Mutations in a minibinder directed at TsaE

The target is the tRNA threonylcarbamoyladenosine biosynthesis protein TsaE from Cytophagales.

Target sequence: MKTITCGDIEDLPKAAKEVVSFCRDLPVWIFQGEMGAGKTTLIKAIAKEFGVGDIVSSPSFSIVNEYHNDGGETFYHCDFYRIKEQDEVLEIGVDEYIYSGKYCWLEWAENIPDYLPEEFYLIRISVNENDGREMSIKKF

Starting binder sequence: HILKDMMEYAQTDLGKKYVDYINKMIEIAKNTTDPKKRDRAIRLAELLADIFLFHFDFDQRQKAKRQ

Computed backbone of the complex, before any changes:
Amino acid sequence: MKTITCGDIEDLPKAAKEVVSFCRDLPVWIFQGEMGAGKTTLIKAIAKEFGVGDIVSSPSFSIVNEYHNDGGETFYHCDFYRIKEQDEVLEIGVDEYIYSGKYCWLEWAENIPDYLPEEFYLIRISVNENDGREMSIKKF
Amino acid sequence: HILKDMMEYAQTDLGKKYVDYINKMIEIAKNTTDPKKRDRAIRLAELLADIFLFHFDFDQRQKAKRQ
Repeated sequence: MKTITCGDIEDLPKAAKEVVSFCRDLPVWIFQGEMGAGKTTLIKAIAKEFGVGDIVSSPSFSIVNEYHNDGGETFYHCDFYRIKEQDEVLEIGVDEYIYSGKYCWLEWAENIPDYLPEEFYLIRISVNENDGREMSIKKF
Repeated sequence: HILKDMMEYAQTDLGKKYVDYINKMIEIAKNTTDPKKRDRAIRLAELLADIFLFHFDFDQRQKAKRQ
């Protein structure tokens, strides 16, 4: 388990580098946090560390967004917030993304627990008392 | 009292969803003869328990802000 503290926005690129360094050996990373804690903001910083030049935003209606860097690497950002029953994800082929071997950054992955791989990282972000952020990383 | 508050949270729609999944995974672990399937069920139960506690803690902090 690893803990990362981020006191303000200027610390975010450093925190993203630490997350990438710690988690890079597995493709699937799930992100947990309360609304407003900064899950998508952290994912944007992570994407920037991988060299993604596109504007990264939470996939609202599409559930999955696909991104590329200049090196030709593919990344998936998935948000399962709207999933009411797990099997809904079969219609969009979520198994093609999660089991692709490409990095997959998942929000609300607790809505599809049966589809998670055998090993992944859980990245938790929460707001601390000083309006900073605390991140914890646990391998499952 | 934290145990009472956790039990009340477990009766909410969201709390029930986590508890139901956790119980499903515990049942699978108890009934399966496949060690790999048992290990996966236990790991998923641990994951959902961890997420339950996170959401419970967040819910408690929101209630404290309203008083």

All complexes described here are computed models, and all binding outcomes are predicted rather than measured.

Design 1. Tyrosine in place of binder Phe54, on helix 3, leaves computed binding about level. The ring still lies against target Gln32, Gly33 and Arg124, and now hydrogen-bonds to the backbone of target Glu34 and Ile125. These bonds may only repay the cost of taking the hydroxyl out of water. The starting design remains the incumbent.

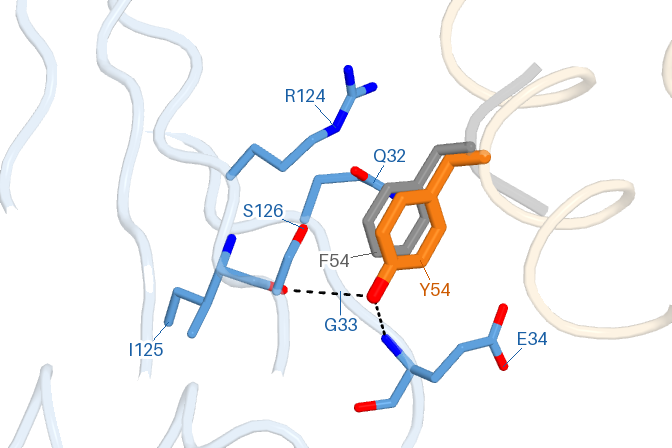
Tyrosine in place of Phe54 near target Gln32, Glu34, Arg124 and Ile125, with the old side chain gray, the new one orange and target residues blue. In every panel, a dashed line is a polar contact in that particular model; the text goes by what most predictions agree on, which may be fewer bonds.

Design 2. Histidine in place of Lys36, on helix 3, makes no appreciable difference in silico and is not kept. The lysine has no stable partner, whereas the histidine rests against target Glu118 and hydrogen-bonds to it. An added contact need not improve a design.

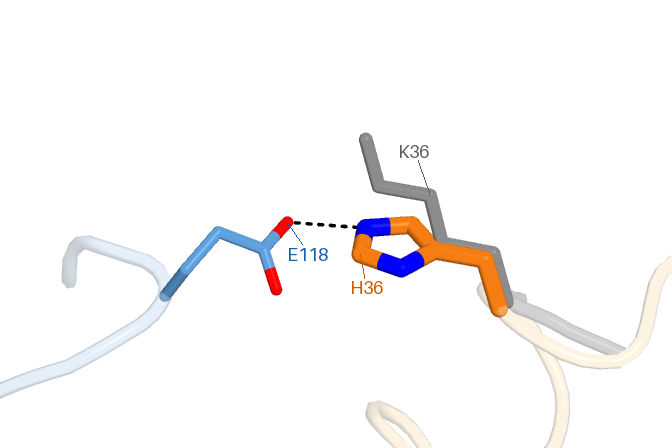
Histidine in place of Lys36, with target Glu118.

Design 3. Isoleucine in place of Tyr18, on helix 2, is predicted to strengthen binding and gives a new incumbent. The tyrosine leans on target Glu110, while the isoleucine makes no lasting target contact. Elsewhere, binder Leu14 meets target Trp108 and binder Leu48 meets target Pro113, although binder Tyr21 releases target Asp114. The benefit seems indirect, perhaps because a smaller side chain lets its neighbors settle.

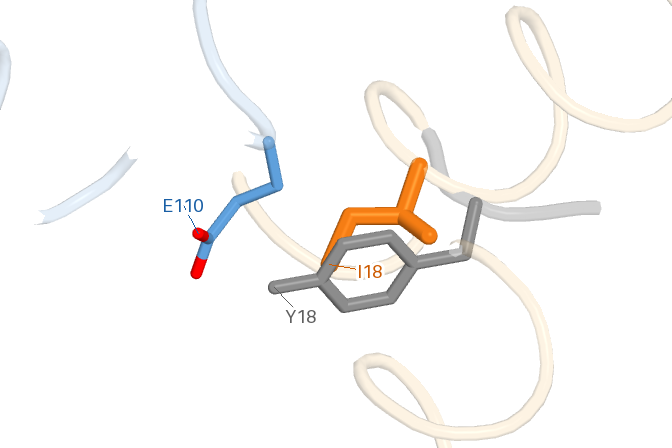
Isoleucine in place of Tyr18, with target Glu110.

Design 4. With glutamine in place of Tyr21, lysine in place of Met25 and asparagine in place of Arg61, computed binding holds steady, and the incumbent stays. On helix 2, Gln21 preserves contact with target Pro113, and Lys25 forms a salt bridge to target Asp114, which the methionine only grazes. On helix 3, Asn61 gives up the salt bridge to target Glu34. Gain and loss may cancel.

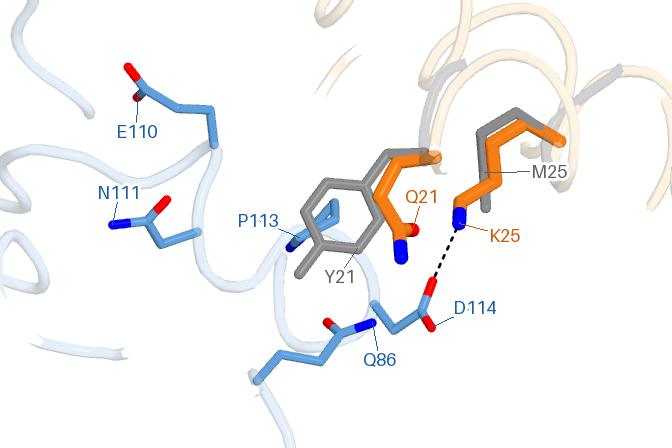
Glutamine in place of Tyr21 and lysine in place of Met25, near target Pro113 and Asp114.

Design 5. The design with histidine in place of Met25, methionine in place of Arg40 and lysine in place of Phe58 underperforms in silico and is dropped. Binder His25 gains a hydrogen bond to target Asp114, and on helix 3 Lys58 maintains contact with target Glu34. Binder Met40 touches target Glu118 but cannot donate arginine's hydrogen bond to the backbone of target Leu116. That loss is a plausible cause, though it is not isolated.

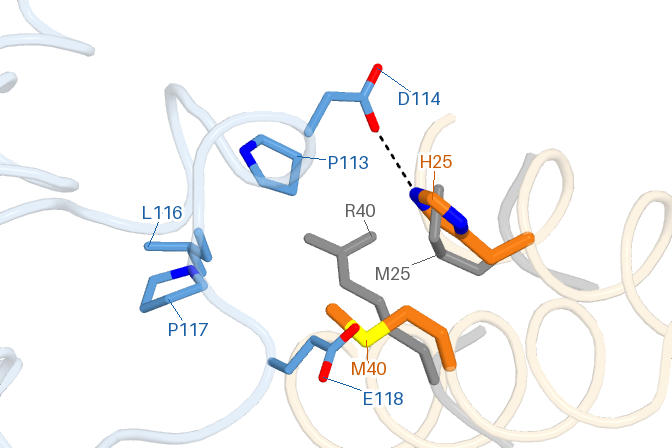
Methionine in place of Arg40 and histidine in place of Met25, near target Asp114, Leu116 and Glu118.

Design 6. Tyrosine in place of Arg40 roughly matches the incumbent in silico and is not adopted. It retains the hydrogen bond to the backbone of target Leu116 and adds contact with target Glu118 and Phe140, while nearby contacts are both gained and lost. A long hydrogen-bond donor may therefore matter more here than a positive charge.

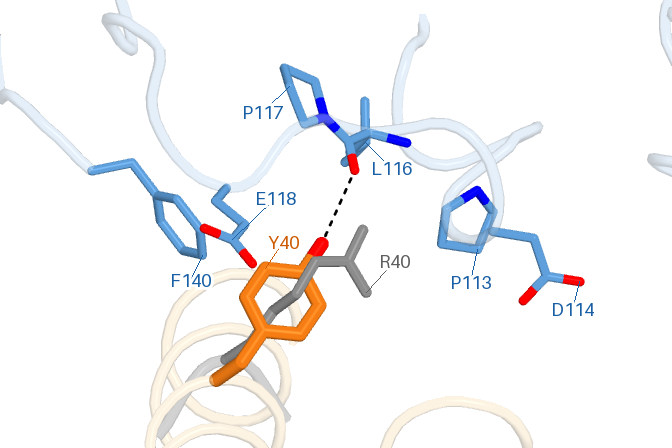
Tyrosine in place of Arg40, near target Leu116, Glu118 and Phe140.

Design 7. With threonine in place of Arg43, on helix 3, computed binding goes up, and the mutation is carried forward. Threonine stays against target Phe140 but loses arginine's hydrogen bond to that residue's backbone. Binder Tyr21 regains target Asp114, and binder Arg40 bonds to the backbone of target Pro117. These gains may outweigh the lost bond and some lost packing at target Ile30 and Pro113.

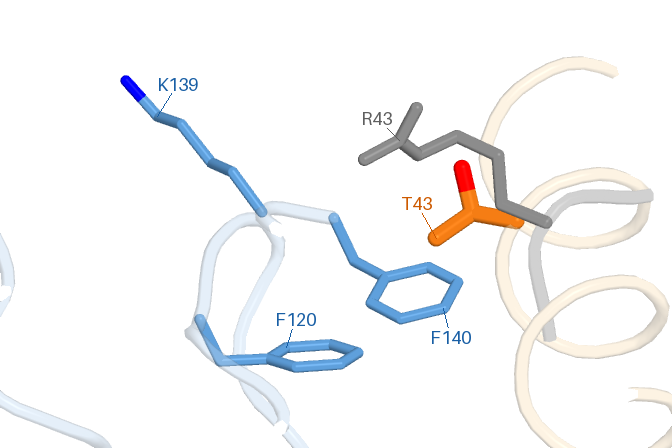
Threonine in place of Arg43, near target Phe120 and Phe140.

Design 8. Phenylalanine in place of Tyr21 is predicted to weaken binding, so the incumbent stands. The ring still covers target Pro113 and also reaches target Gln86, but without its hydroxyl it no longer hydrogen-bonds to or touches target Asp114. In this background, that polar link appears useful.

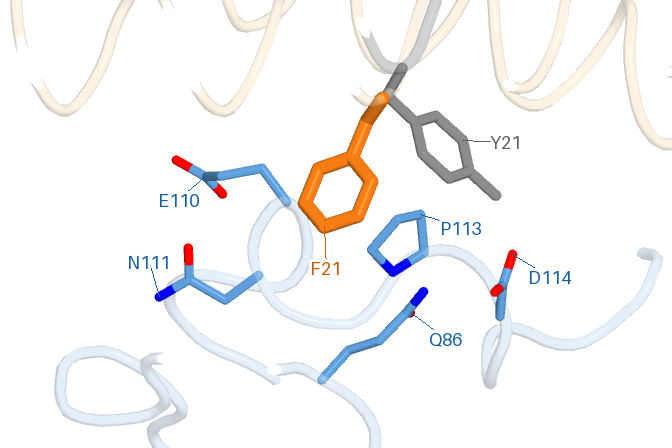
Phenylalanine in place of Tyr21, near target Gln86, Pro113 and Asp114.

Design 9. Phenylalanine in place of Arg40, asparagine in place of Leu48 and aspartate in place of Phe54 send computed binding sharply down and are discarded. The binder docks differently, with Phe40 among target Ile30, Leu116, Phe120, Leu122 and Phe140, and arginine's bonds to the target backbone gone. Binder Asn48 leaves target Glu110 and only brushes target Gln32, while binder Asp54 keeps none of the ring's contacts. Making two nonpolar positions on helix 3 polar probably contributes to the displacement.

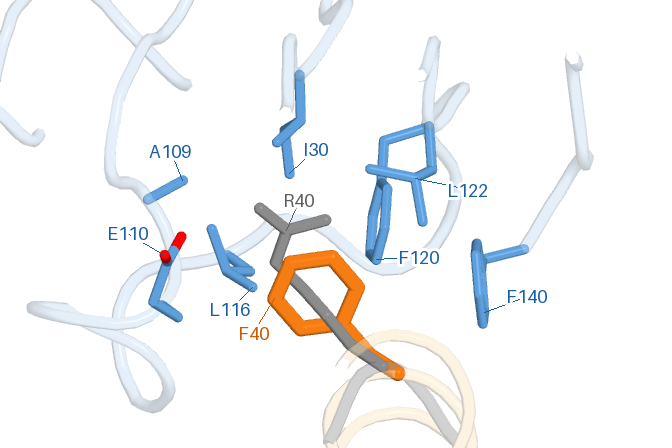
Phenylalanine in place of Arg40 near target Ile30, Leu116, Phe120 and Phe140, with the old binder laid onto the new pose.

Design 10. Combining valine in place of Thr43, tyrosine in place of Asp50 and glutamine in place of Phe54 gives a design that underperforms in silico and is set aside. Binder Val43 adds target Phe120 to its contact with target Phe140. Binder Tyr50 lies against target Leu122 and Lys138 but forfeits the salt bridge to that lysine, and binder Gln54 keeps only target Gln32. The lost charge pair may be responsible, but the effects cannot be separated.

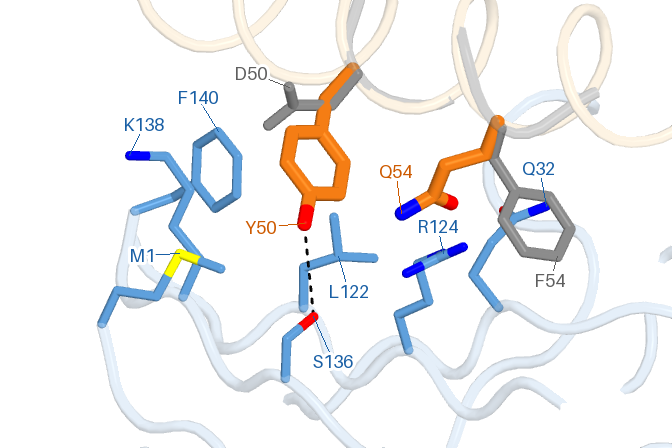
Glutamine in place of Phe54 and tyrosine in place of Asp50, near target Gln32, Leu122, Arg124 and Lys138.

Design 11. With phenylalanine in place of Leu47, alanine in place of Phe54 and tyrosine in place of Phe58, the design outperforms the incumbent in silico and replaces it. The leucine reaches target Phe120 and Phe140, whereas the larger Phe47 also engages target Ile30, Leu116 and Leu122. Binder Ala54 retains only target Gln32, and binder Tyr58 stays on target Glu34. Fuller coverage of the hydrophobic patch is the likeliest explanation, although Phe47 is not tested alone.

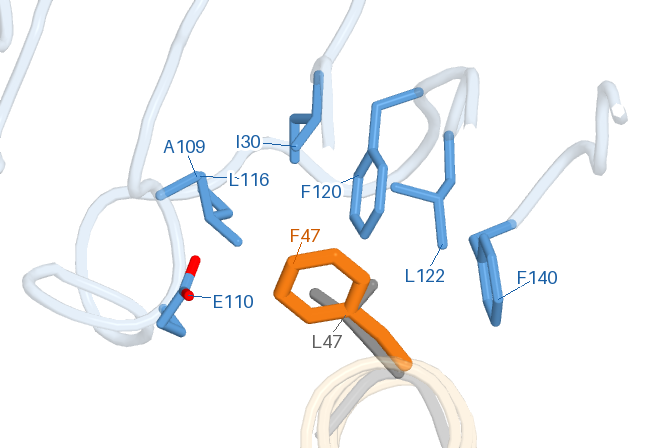
Phenylalanine in place of Leu47, among target Ile30, Leu116, Phe120, Leu122 and Phe140.

Design 12. Tryptophan in place of Leu14, tyrosine in place of Lys24 and tyrosine in place of Ala54 are together predicted to weaken binding, and none is kept. On helix 2, Trp14 only skims target Trp108, where the leucine sits closely, and Tyr24 loses the salt bridge to target Asp114. Binder Tyr54 gains target Arg124 and a hydrogen bond to the backbone of target Glu34, apparently too little to compensate.

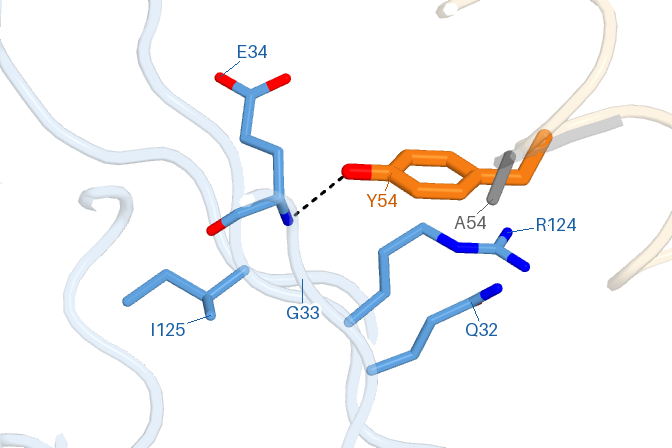
Tyrosine in place of Ala54, near target Gln32, Glu34 and Arg124.

Design 13. With tyrosine in place of Lys17, serine in place of Leu44 and histidine in place of Tyr58, computed binding goes down steeply, and the incumbent is unchanged. Binder Tyr17, on helix 2, loses the hydrogen bond to target Asn111. Binder Ser44 trades nonpolar contact with target Leu116 for a bond to the backbone of target Pro113, while binder His58 still meets target Glu34. Binder Asp39 also comes close to target Glu118, so repulsion may compound the losses.

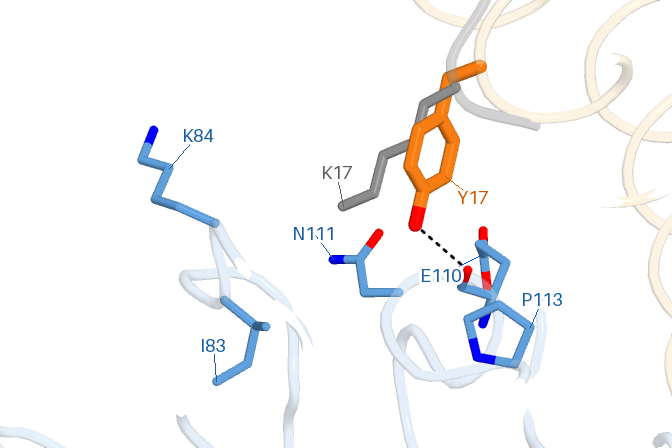
Tyrosine in place of Lys17, near target Glu110, Asn111 and Pro113.

Design 14. Asparagine in place of His1, phenylalanine in place of Tyr21 and phenylalanine in place of Met25 are predicted to strengthen binding, and this design becomes the incumbent. The binder's first residue has no steady target contact either way. Binder Phe21 loses tyrosine's hydrogen bonds but rests on target Gln86 and Pro113, and binder Phe25 joins it on the proline. Binder Lys17 gains a bond to the backbone of target Ile83. Since Phe21 alone is unfavorable in design 8, its value may depend on the neighboring ring or on the mutations adopted in between.

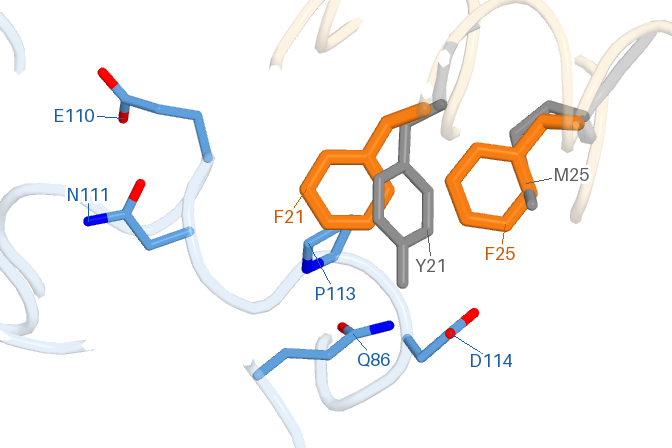
Phenylalanine in place of both Tyr21 and Met25, near target Gln86, Pro113 and Asp114.

Design 15. The design with histidine in place of Phe21, histidine in place of Lys24 and lysine in place of Ile51 underperforms severely in silico and is rejected. It cannot be placed reliably on the target, so its contacts are unknown. In the incumbent, Phe21 covers target Pro113, Lys24 pairs with target Asp114, and Ile51 nestles among target Gln32, Glu110 and Leu122. Burying a charge at position 51 could be costly, as could losing the salt bridge.

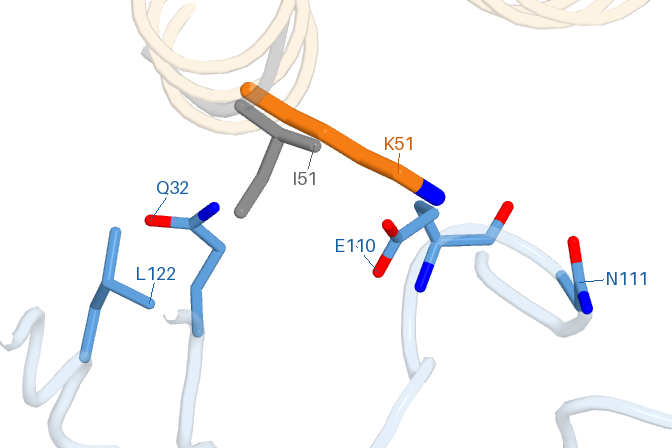
Lysine in place of Ile51 near target Gln32, Glu110 and Leu122, with the variant laid onto the earlier design's pose.

Design 16. Asparagine in place of Phe21, aspartate in place of Leu48 and phenylalanine in place of Asp50 are predicted to weaken binding greatly and are not retained. Binder Asn21 keeps target Pro113 but loses target Gln86. Binder Asp48 scarcely reaches that proline and puts a negative charge where leucine adjoins target Glu110. Binder Phe50 exchanges the salt bridge to target Lys138 for packing against target Met1, Lys138 and Phe140. Poorer charge matching probably contributes.

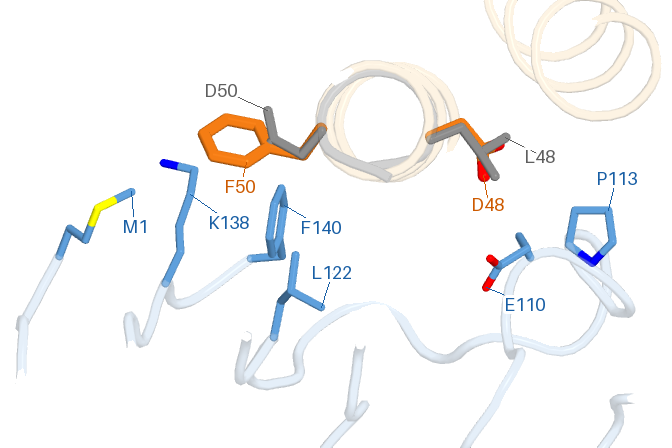
Phenylalanine in place of Asp50 and aspartate in place of Leu48, near target Glu110, Pro113, Lys138 and Phe140.

The best design overall is design 14, which also carries the mutations of designs 3, 7 and 11. Its modeled interface is confident, and it far outperforms the starting binder in silico.

Final binder sequence: NILKDMMEYAQTDLGKKIVDFINKFIEIAKNTTDPKKRDRAITLAEFLADIFLAHFDYDQRQKAKRQ

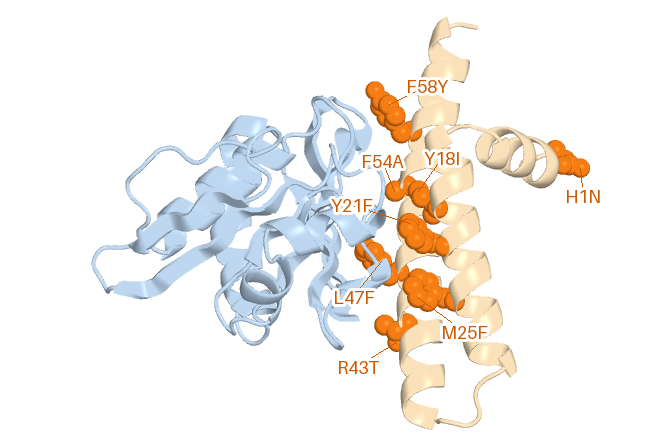
The final complex, with the target pale blue, the binder pale orange and side chains that differ from the start as orange spheres.

Against this target, the predictions favor a nonpolar face on binder helix 3, with Leu44, Leu48 and Ile51 surrounding an aromatic ring at position 47 that covers target Ile30, Leu116, Phe120, Leu122 and Phe140. On helix 2, they favor leucine at 14 against target Trp108 and paired phenylalanines at 21 and 25 over target Pro113. Isoleucine at 18 and threonine at 43, both smaller than the residues they replace, are the only gains shown by single mutations.

Around this core, the favored binder offers lysine at 17 to target Asn111, lysine at 24 to target Asp114, aspartate at 50 to target Lys138, and a hydrogen-bond donor at 40 to the target backbone around Leu116. Binder position 54 does not require a ring. The predictions disfavor polar or charged residues at binder positions 44, 48 and 51, and removal of the surrounding polar anchors, although both cautions rest on combined mutations.